Biochemist: The target is a flavodoxin from Clostridia, with this sequence: MQTLILYATKSGATEECANILAKKLDNCPIYNLKQSTPDISGYDTIIIGAGVHMGKIYKPVFNYIRQNLNLLLTKTVKIYLCNAYPDTFQKTIDKNIPVELISHSSCIKSFGGKPAFTNPPQETWLNKKNLEDFIETLNK

The starting design is a 67-residue minibinder: EEFSAAELRFSGINLAKLTNRQLVLRIELASDPEWFDEDDPEIQNHIRVARAQLRKQLRSGGRSAAR

Backbone model:
């Protein structure tokens, strides 16, 4: 099984989470979608990470999903959102992720996030329980 | 221009509870093309409401509607 993490970040929370996941998944490669769109054909599982502001996911991730939907539907897909406001989680999913990918994705979780224009310590915003549960879905 | 409590809530944020600085930064975020399309009517409406709220708070001495 080969897993790939795709993310994009402006404020850093989504990248911090990608780094945590990669370490726990033993050398899982990470690509920043602002820099490049890698060929995913050699990977079985795709993890997609996105920041959230004002009910929108970060545009490079939003665009990637729309442009690559049919390919993503051929992979095991898991999604994490870095949303600072927990009660917006389900509405953000419904608004930004195509219904086909929602149904297809085996795990979609919130890892918490940073309010805009802030940089709080990771321990104050990270939902460690949801991140650990997310990792457990990858182990089996 | 007056807005209802529902109109002042957007994506989990009550605009009436923000400071002047927070409103300025929120308008700046909503204007960021890496996050939002310029012609998105929801985002343009958010900018309009946030600017109106900021003008109201500046008129009242910079406090939120806690008076």
């Amino acid at each position: 099984m080969q897993t790939l993490i795709l993310y994009a970040t402006k404020s850093g929370a989504t990248e911090e989470c990608a780094n945590i996941l990669a370490k726990k998944l033993d050398n899982c490669p990470i690509y920043n979608l602002k820099q490049s769109t890698p060929d995913i054909s050699g990977y079985d599982t795709i993890i997609i990470g996105a920041g959230v502001h004002m009910g929108k996911i970060y545009k490079p991730v939003f665009n990637y999903i729309r442009q690559n939907l049919n390919l993503l539907l051929t992979k095991t897909v898991k999604i994490y959102l870095c949303n600072a406001y927990p009660d917006t989680f389900q509405k953000t999913i419904d608004k930004n992720i195509p219904v086909e990918l929602i149904s297809h994705s085996s795990c979609i979780k919130s890892f918490g996030g940073k309010p805009a224009f802030t940089n709080p310590p990771q321990e104050t915003w990270l939902n460690k329980k949801n991140l650990e549960d997310f990792i457990e879905t990858l182990n089996k | 221009e007056e807005f209802s409590a529902a109109e002042l809530r957007f994506s989990g944020i009550n605009l009436a509870k923000l400071t002047n600085r927070q409103l300025v930064l929120r308008i700046e975020l909503a204007s960021d093309p890496e996050w939002f399309d310029e012609d998105d009517p929801e985002i343009q409406n958010h900018i309009r409401v946030a600017r109106a709220q900021l003008r109201k708070q500046l008129r009242s001495g910079g406090r939120s509607a806690a008076r």

How does it sit?

Structural biologist: All the structures and outcomes here are computed, and none has been measured. The binder's first helix lies against target H53, M54 and F117. The loop that follows sets W35 and F36 against the target stretch around H53 and Y58, while acidic binder residues pair with target lysines K10, K34, K56, K59 and K95. An earlier binder loop reaches target M54 and Y85. This design is our first baseline.

Biochemist: What happens with R26H and D37E?

Structural biologist: Binder R26, in the first helix, rests on target M54, and loop residue D37 forms a salt bridge with target K59. The variant ranks better and becomes the baseline. Both contacts persist, while binder H46 slips off M54. The contacts don't explain the gain, and neither replacement can be credited alone.

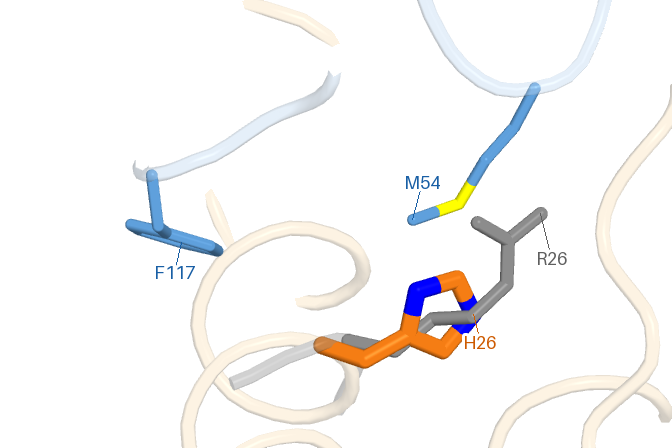
R26H near target M54 and F117, with the old side chain gray, the new one orange and target residues blue. Here and below, any dashes link polar atoms that lie close in one sampled model; only those that persist from model to model count as bonds in the text.

Biochemist: How about L25E, S31E and F36H?

Structural biologist: In the first helix, L25 touches target F117 and S31 has no regular partner. F36 lies against target H53, M54 and K56. Predicted binding is far weaker, with no reliable placement for the binder. Making two hydrophobic contact residues polar may be the cost.

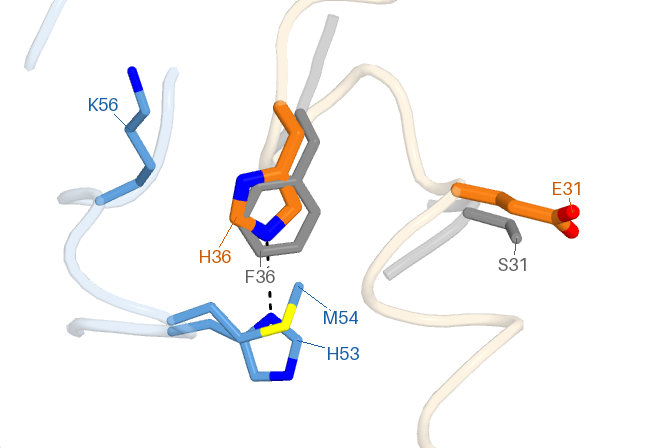
F36H and S31E, with target H53, M54 and K56.

Biochemist: And S11N, L25Y and D32F?

Structural biologist: Loop residue S11 touches target M54 and hydrogen-bonds to the backbone of target G55. L25 meets F117, and D32 pairs with target K10. This variant ranks far worse, and its position on the target is uncertain. Added bulk could interfere, but I can't say at which site.

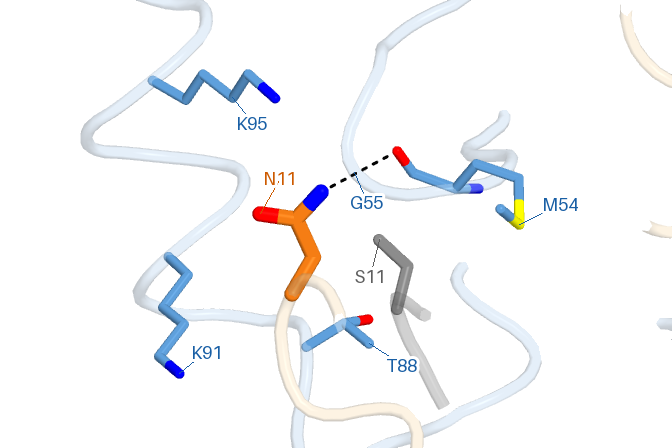
S11N, with target M54, G55, T88, K91 and K95.

Biochemist: What do I13L, D32K and H46F do?

Structural biologist: Loop residue I13 lies on target Y85, D32 has its salt bridge to K10, and H46, in the second helix, only grazes M54. The variant is predicted to bind more tightly, so all three carry forward. F46 packs against M54, L13 brushes target H53 and Y85, and K32 has no lasting partner. Binder H26 trades M54 for F117 and a hydrogen bond to H53, while S11 loses its bond to G55. Phenylalanine suits a greasy methionine, which may help, though its effect isn't isolated.

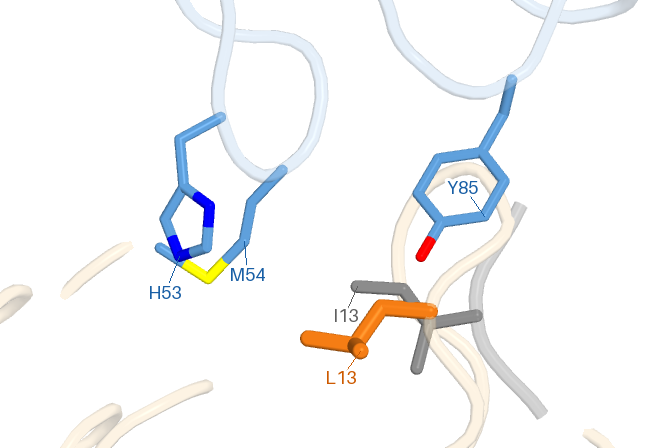
I13L, with target H53, M54 and Y85.

Biochemist: What about L25M alone?

Structural biologist: L25 sits against target F117. Predicted binding is essentially unchanged, and the baseline keeps leucine. Methionine makes the same contact, suggesting that either hydrophobic side chain can cover that ring.

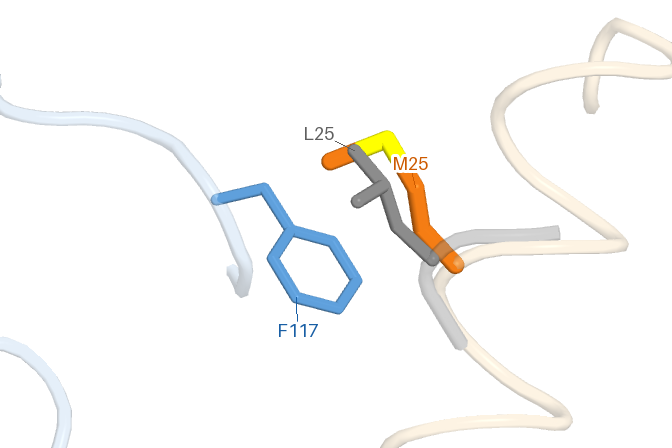
L25M beside target F117.

Biochemist: How do G12T, E37L and E42R fare?

Structural biologist: Loop residue G12 skims target Y85 and T88. E37 pairs with K59, and E42, in the second helix, with target K56 and K95. The variant is expected to be a much weaker binder, and no dependable pose emerges. Removing acids and putting an arginine near lysines probably hurts, although G12T could also be responsible.

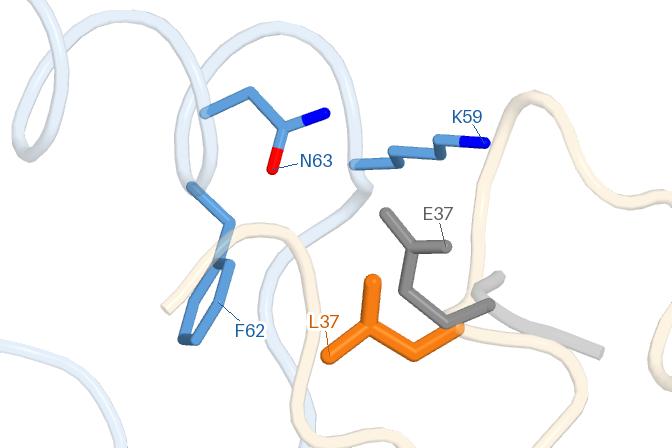
E37L laid onto the baseline's pose, with target K59, F62 and N63.

Biochemist: And S11Q with I43W?

Structural biologist: S11 touches target M54, and I43, in the second helix, touches K56. The pair ranks worse. Q11 now also reaches target G55 and T88, and W43 adds H53 and M54, but binder H26 loses its hydrogen bond to H53. The larger side chains may disturb the existing fit.

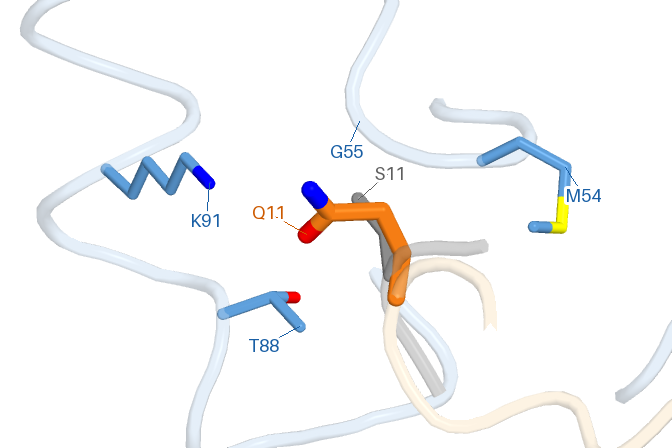
S11Q, with target M54, G55, T88 and K91.

Biochemist: What comes of L13V and E37G?

Structural biologist: L13 lightly touches target H53 and Y85, while E37 lies along K59 and pairs with its charge. Predicted binding is much weaker, with no trustworthy pose. Glycine cannot form that salt bridge and may loosen the loop, but the shorter valine could matter too.

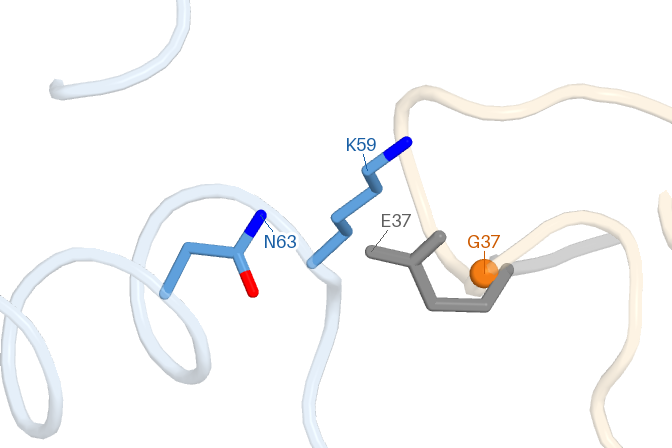
E37G laid onto the baseline's pose, with target K59 and N63.

Biochemist: What does H26A do?

Structural biologist: H26 hydrogen-bonds to target H53 and rests on F117. The replacement is predicted to destabilize the complex greatly. Alanine still touches F117 but loses the hydrogen bond, and the neighboring loop shifts, bringing binder K32 near the like charge of target K10. Histidine's combination of a ring and polar atoms probably helps seat the helix.

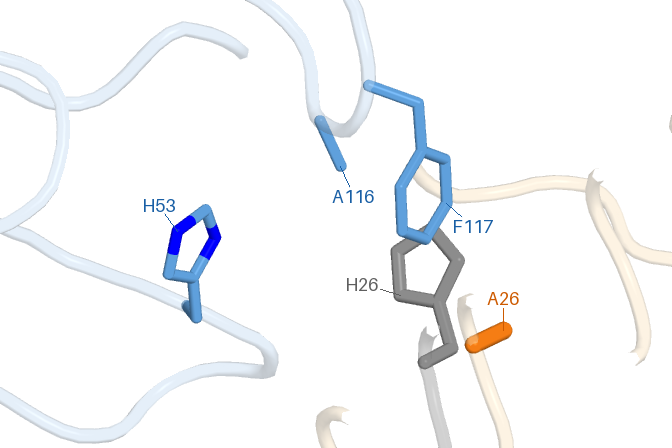
H26A, with target H53, A116 and F117.

Biochemist: And S11Y together with H26Q?

Structural biologist: S11 meets M54, and H26 spans H53 and F117. The variant ranks far worse. Yet Q26 keeps both contacts, and Y11 spreads onto target G55, T88 and K91 and hydrogen-bonds to K95. Binder L29 leaves F117 as binder L18 and Q22 arrive there. The contacts offer no clear explanation, and having more of them is no guarantee of a better rank.

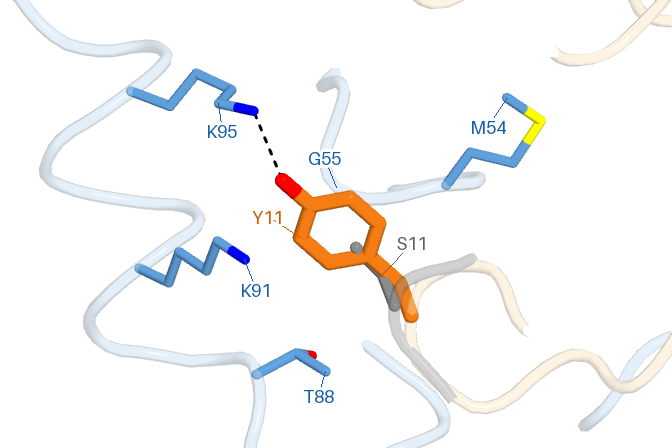
S11Y, with target M54, G55, T88, K91 and K95.

Biochemist: What happens with G12L?

Structural biologist: G12 makes only glancing contact with target Y85 and T88. The variant is predicted to bind far more weakly and cannot be placed with confidence. The loop may need glycine's unusual backbone freedom, or lack room for a side chain. Either would fit the earlier variant containing G12T.

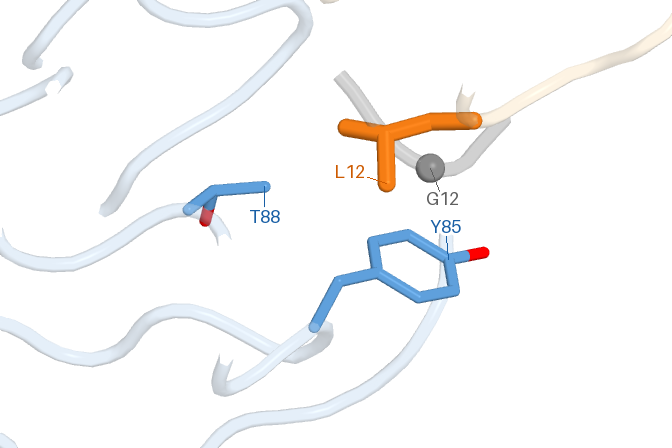
G12L beside target Y85 and T88.

Biochemist: And its neighbor, with L13G?

Structural biologist: L13 just brushes target H53 and Y85. Predicted binding is far weaker, again without a reliable pose. Such light contacts hardly explain that, so leucine may help hold the binder's own loop in shape.

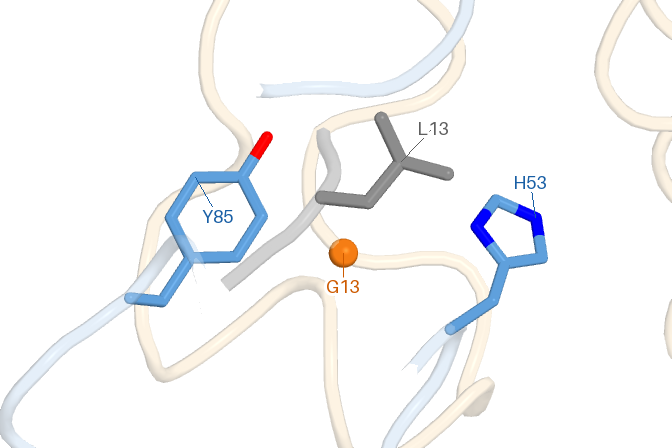
L13G laid onto the baseline's pose, with target H53 and Y85.

Biochemist: How about F10L and E42D?

Structural biologist: Loop residue F10 grazes target M54, and E42 pairs with K56 and K95. I expect a much weaker binder from this prediction. D42 keeps its salt bridges, L10 skims G55 instead of M54, and binder W35 loses target P60. Retaining the charge isn't enough here. The missing ring or the shorter acid might be to blame.

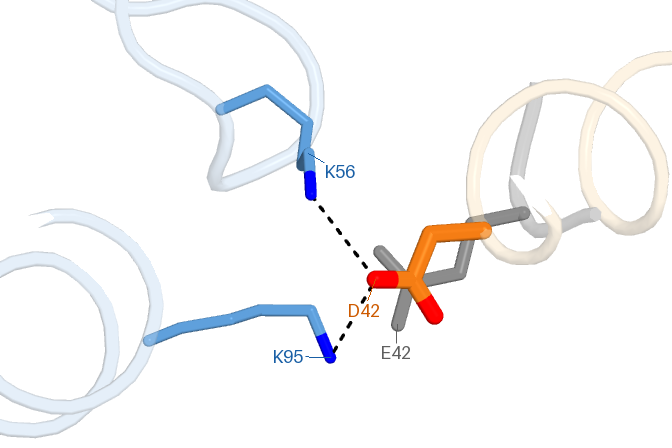
E42D, with target K56 and K95.

Biochemist: What about E34D by itself?

Structural biologist: Binder E34, in the loop after the first helix, lies against target K34. The variant ranks far worse. D34 loses that contact and only brushes K59, while binder W35 loses P60 and F36 trades Y58 for M54. Glutamate's extra length seems to help position the neighboring aromatic residues.

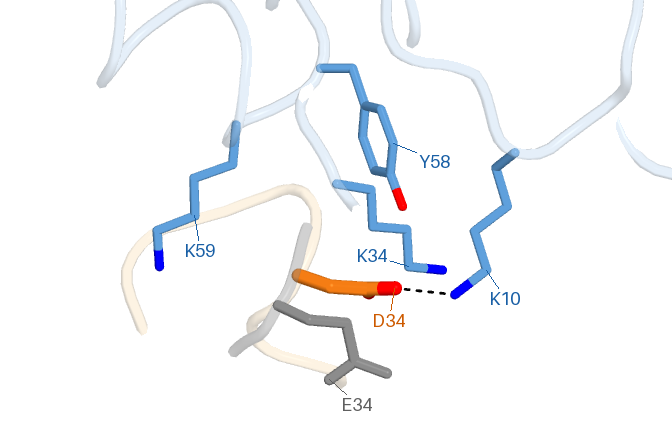
E34D, with target K10, K34, Y58 and K59.

Biochemist: And H26E, F36H and A65P?

Structural biologist: H26 engages H53 and F117, F36 packs against H53, K56 and Y58, and A65, near the binder's end, has no steady partner. Together the replacements are predicted to destabilize the complex severely. E26 keeps the hydrogen bond but loses F117. H36 hydrogen-bonds to H53 and swaps Y58 for M54, and P65 stays free. Polar bonds may be poor compensation for lost aromatic packing, though the effects can't be separated.

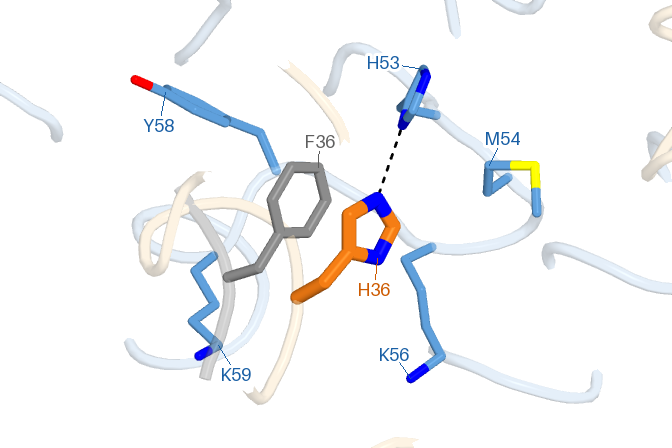
F36H, with target H53, M54, K56, Y58 and K59.

Biochemist: What does S11G do?

Structural biologist: S11 rests against target M54. Predicted binding is stronger, and glycine joins the baseline. G11 lightly touches target M54, G55, Y85 and T88, while binder A30 and F36 gain contact with M54. Removing the side chain may let the binder settle around that methionine. This fits the poorer ranks with asparagine, glutamine and tyrosine here, although each came with other replacements.

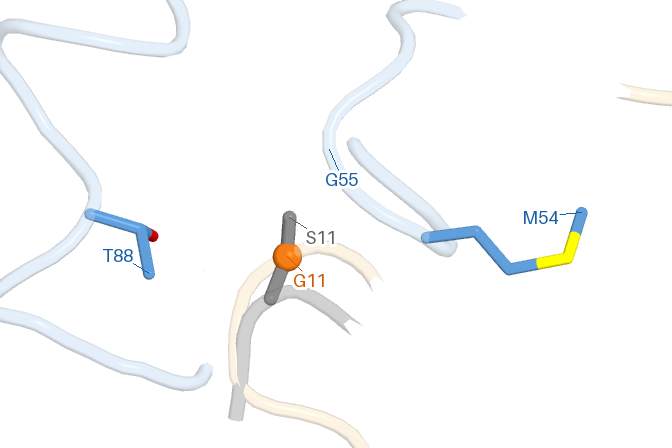
S11G, with target M54, G55 and T88.

Biochemist: How do G12V, L13E and P33D fare?

Structural biologist: G12 skims Y85 and T88, L13 skims M54 and Y85, and the backbone of loop residue P33 hydrogen-bonds to target K59. The variant is predicted to bind much more weakly, and its pose is unresolved. Losing G12 or L13 was already costly in isolation, so this says little about P33D.

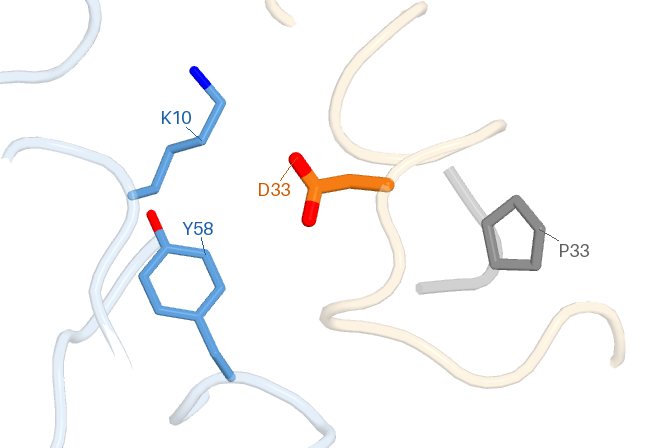
P33D laid onto the baseline's pose, with target K10 and Y58.

Biochemist: What about W35A?

Structural biologist: W35 packs against target T9, K10, K34 and Y58, and its backbone hydrogen-bonds to that of K59. Predicted binding is far weaker. Alanine retains only Y58 and the backbone bond, binder E34 loses target K34, and binder K32 approaches target K10. The broad indole ring likely anchors this loop, partly by covering the lysines' hydrocarbon stems.

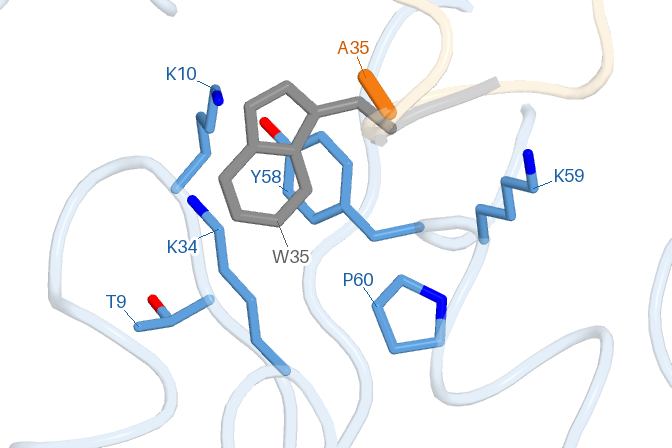
W35A, with target T9, K10, K34, Y58, K59 and P60.

Biochemist: And F10D with P33I?

Structural biologist: F10 lies on M54, and P33 has its backbone bond to K59. The pair ranks far worse. I33 keeps that bond, but D10 finds no steady partner, the binder shifts, and E42 loses its salt bridge to K56. A charged group is a poor match for methionine, though losing proline's rigidity may contribute.

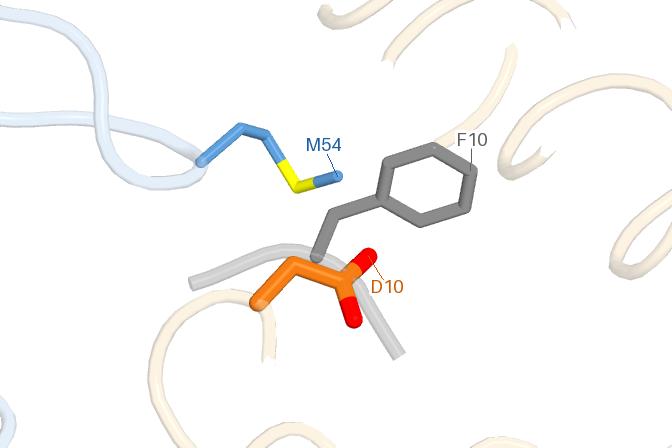
F10D beside target M54.

Biochemist: Which design comes out best overall?

Structural biologist: The one carrying S11G, I13L, R26H, D32K, D37E and H46F. It ranks far better than the start, and its interface is predicted with confidence. Its sequence is: EEFSAAELRFGGLNLAKLTNRQLVLHIELASKPEWFEEDDPEIQNFIRVARAQLRKQLRSGGRSAAR

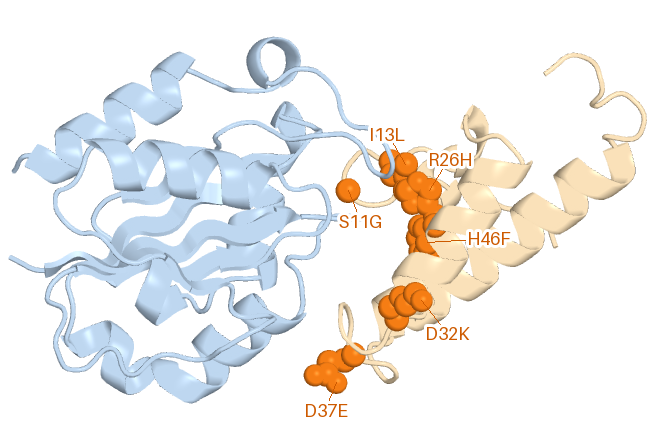
The final complex, with the target pale blue, the binder pale orange and side chains that differ from the start as orange spheres.

Biochemist: So what does this target want from a binder?

Structural biologist: The predictions favor hydrophobic cover for target M54, supplied by binder F10, A30, F36 and F46, and for target F117, supplied by L29 and leucine or methionine at position 25. They favor histidine at 26, bridging target H53 and F117, tryptophan at 35 against the target's T9, K10, K34 and Y58, and a full-length glutamate at 34.

Binder acids E37, D40 and E42 complement target K59, K56 and K95, although none was tested alone. In the early loop, the predictions prefer glycines at 11 and 12, followed by leucine. They argue against adding bulk at those glycines, stripping the side chain from 13, 26 or 35, or shortening E34. Less certainly, they disfavor polar replacements on the hydrophobic patches and removing the acids at 37 and 42.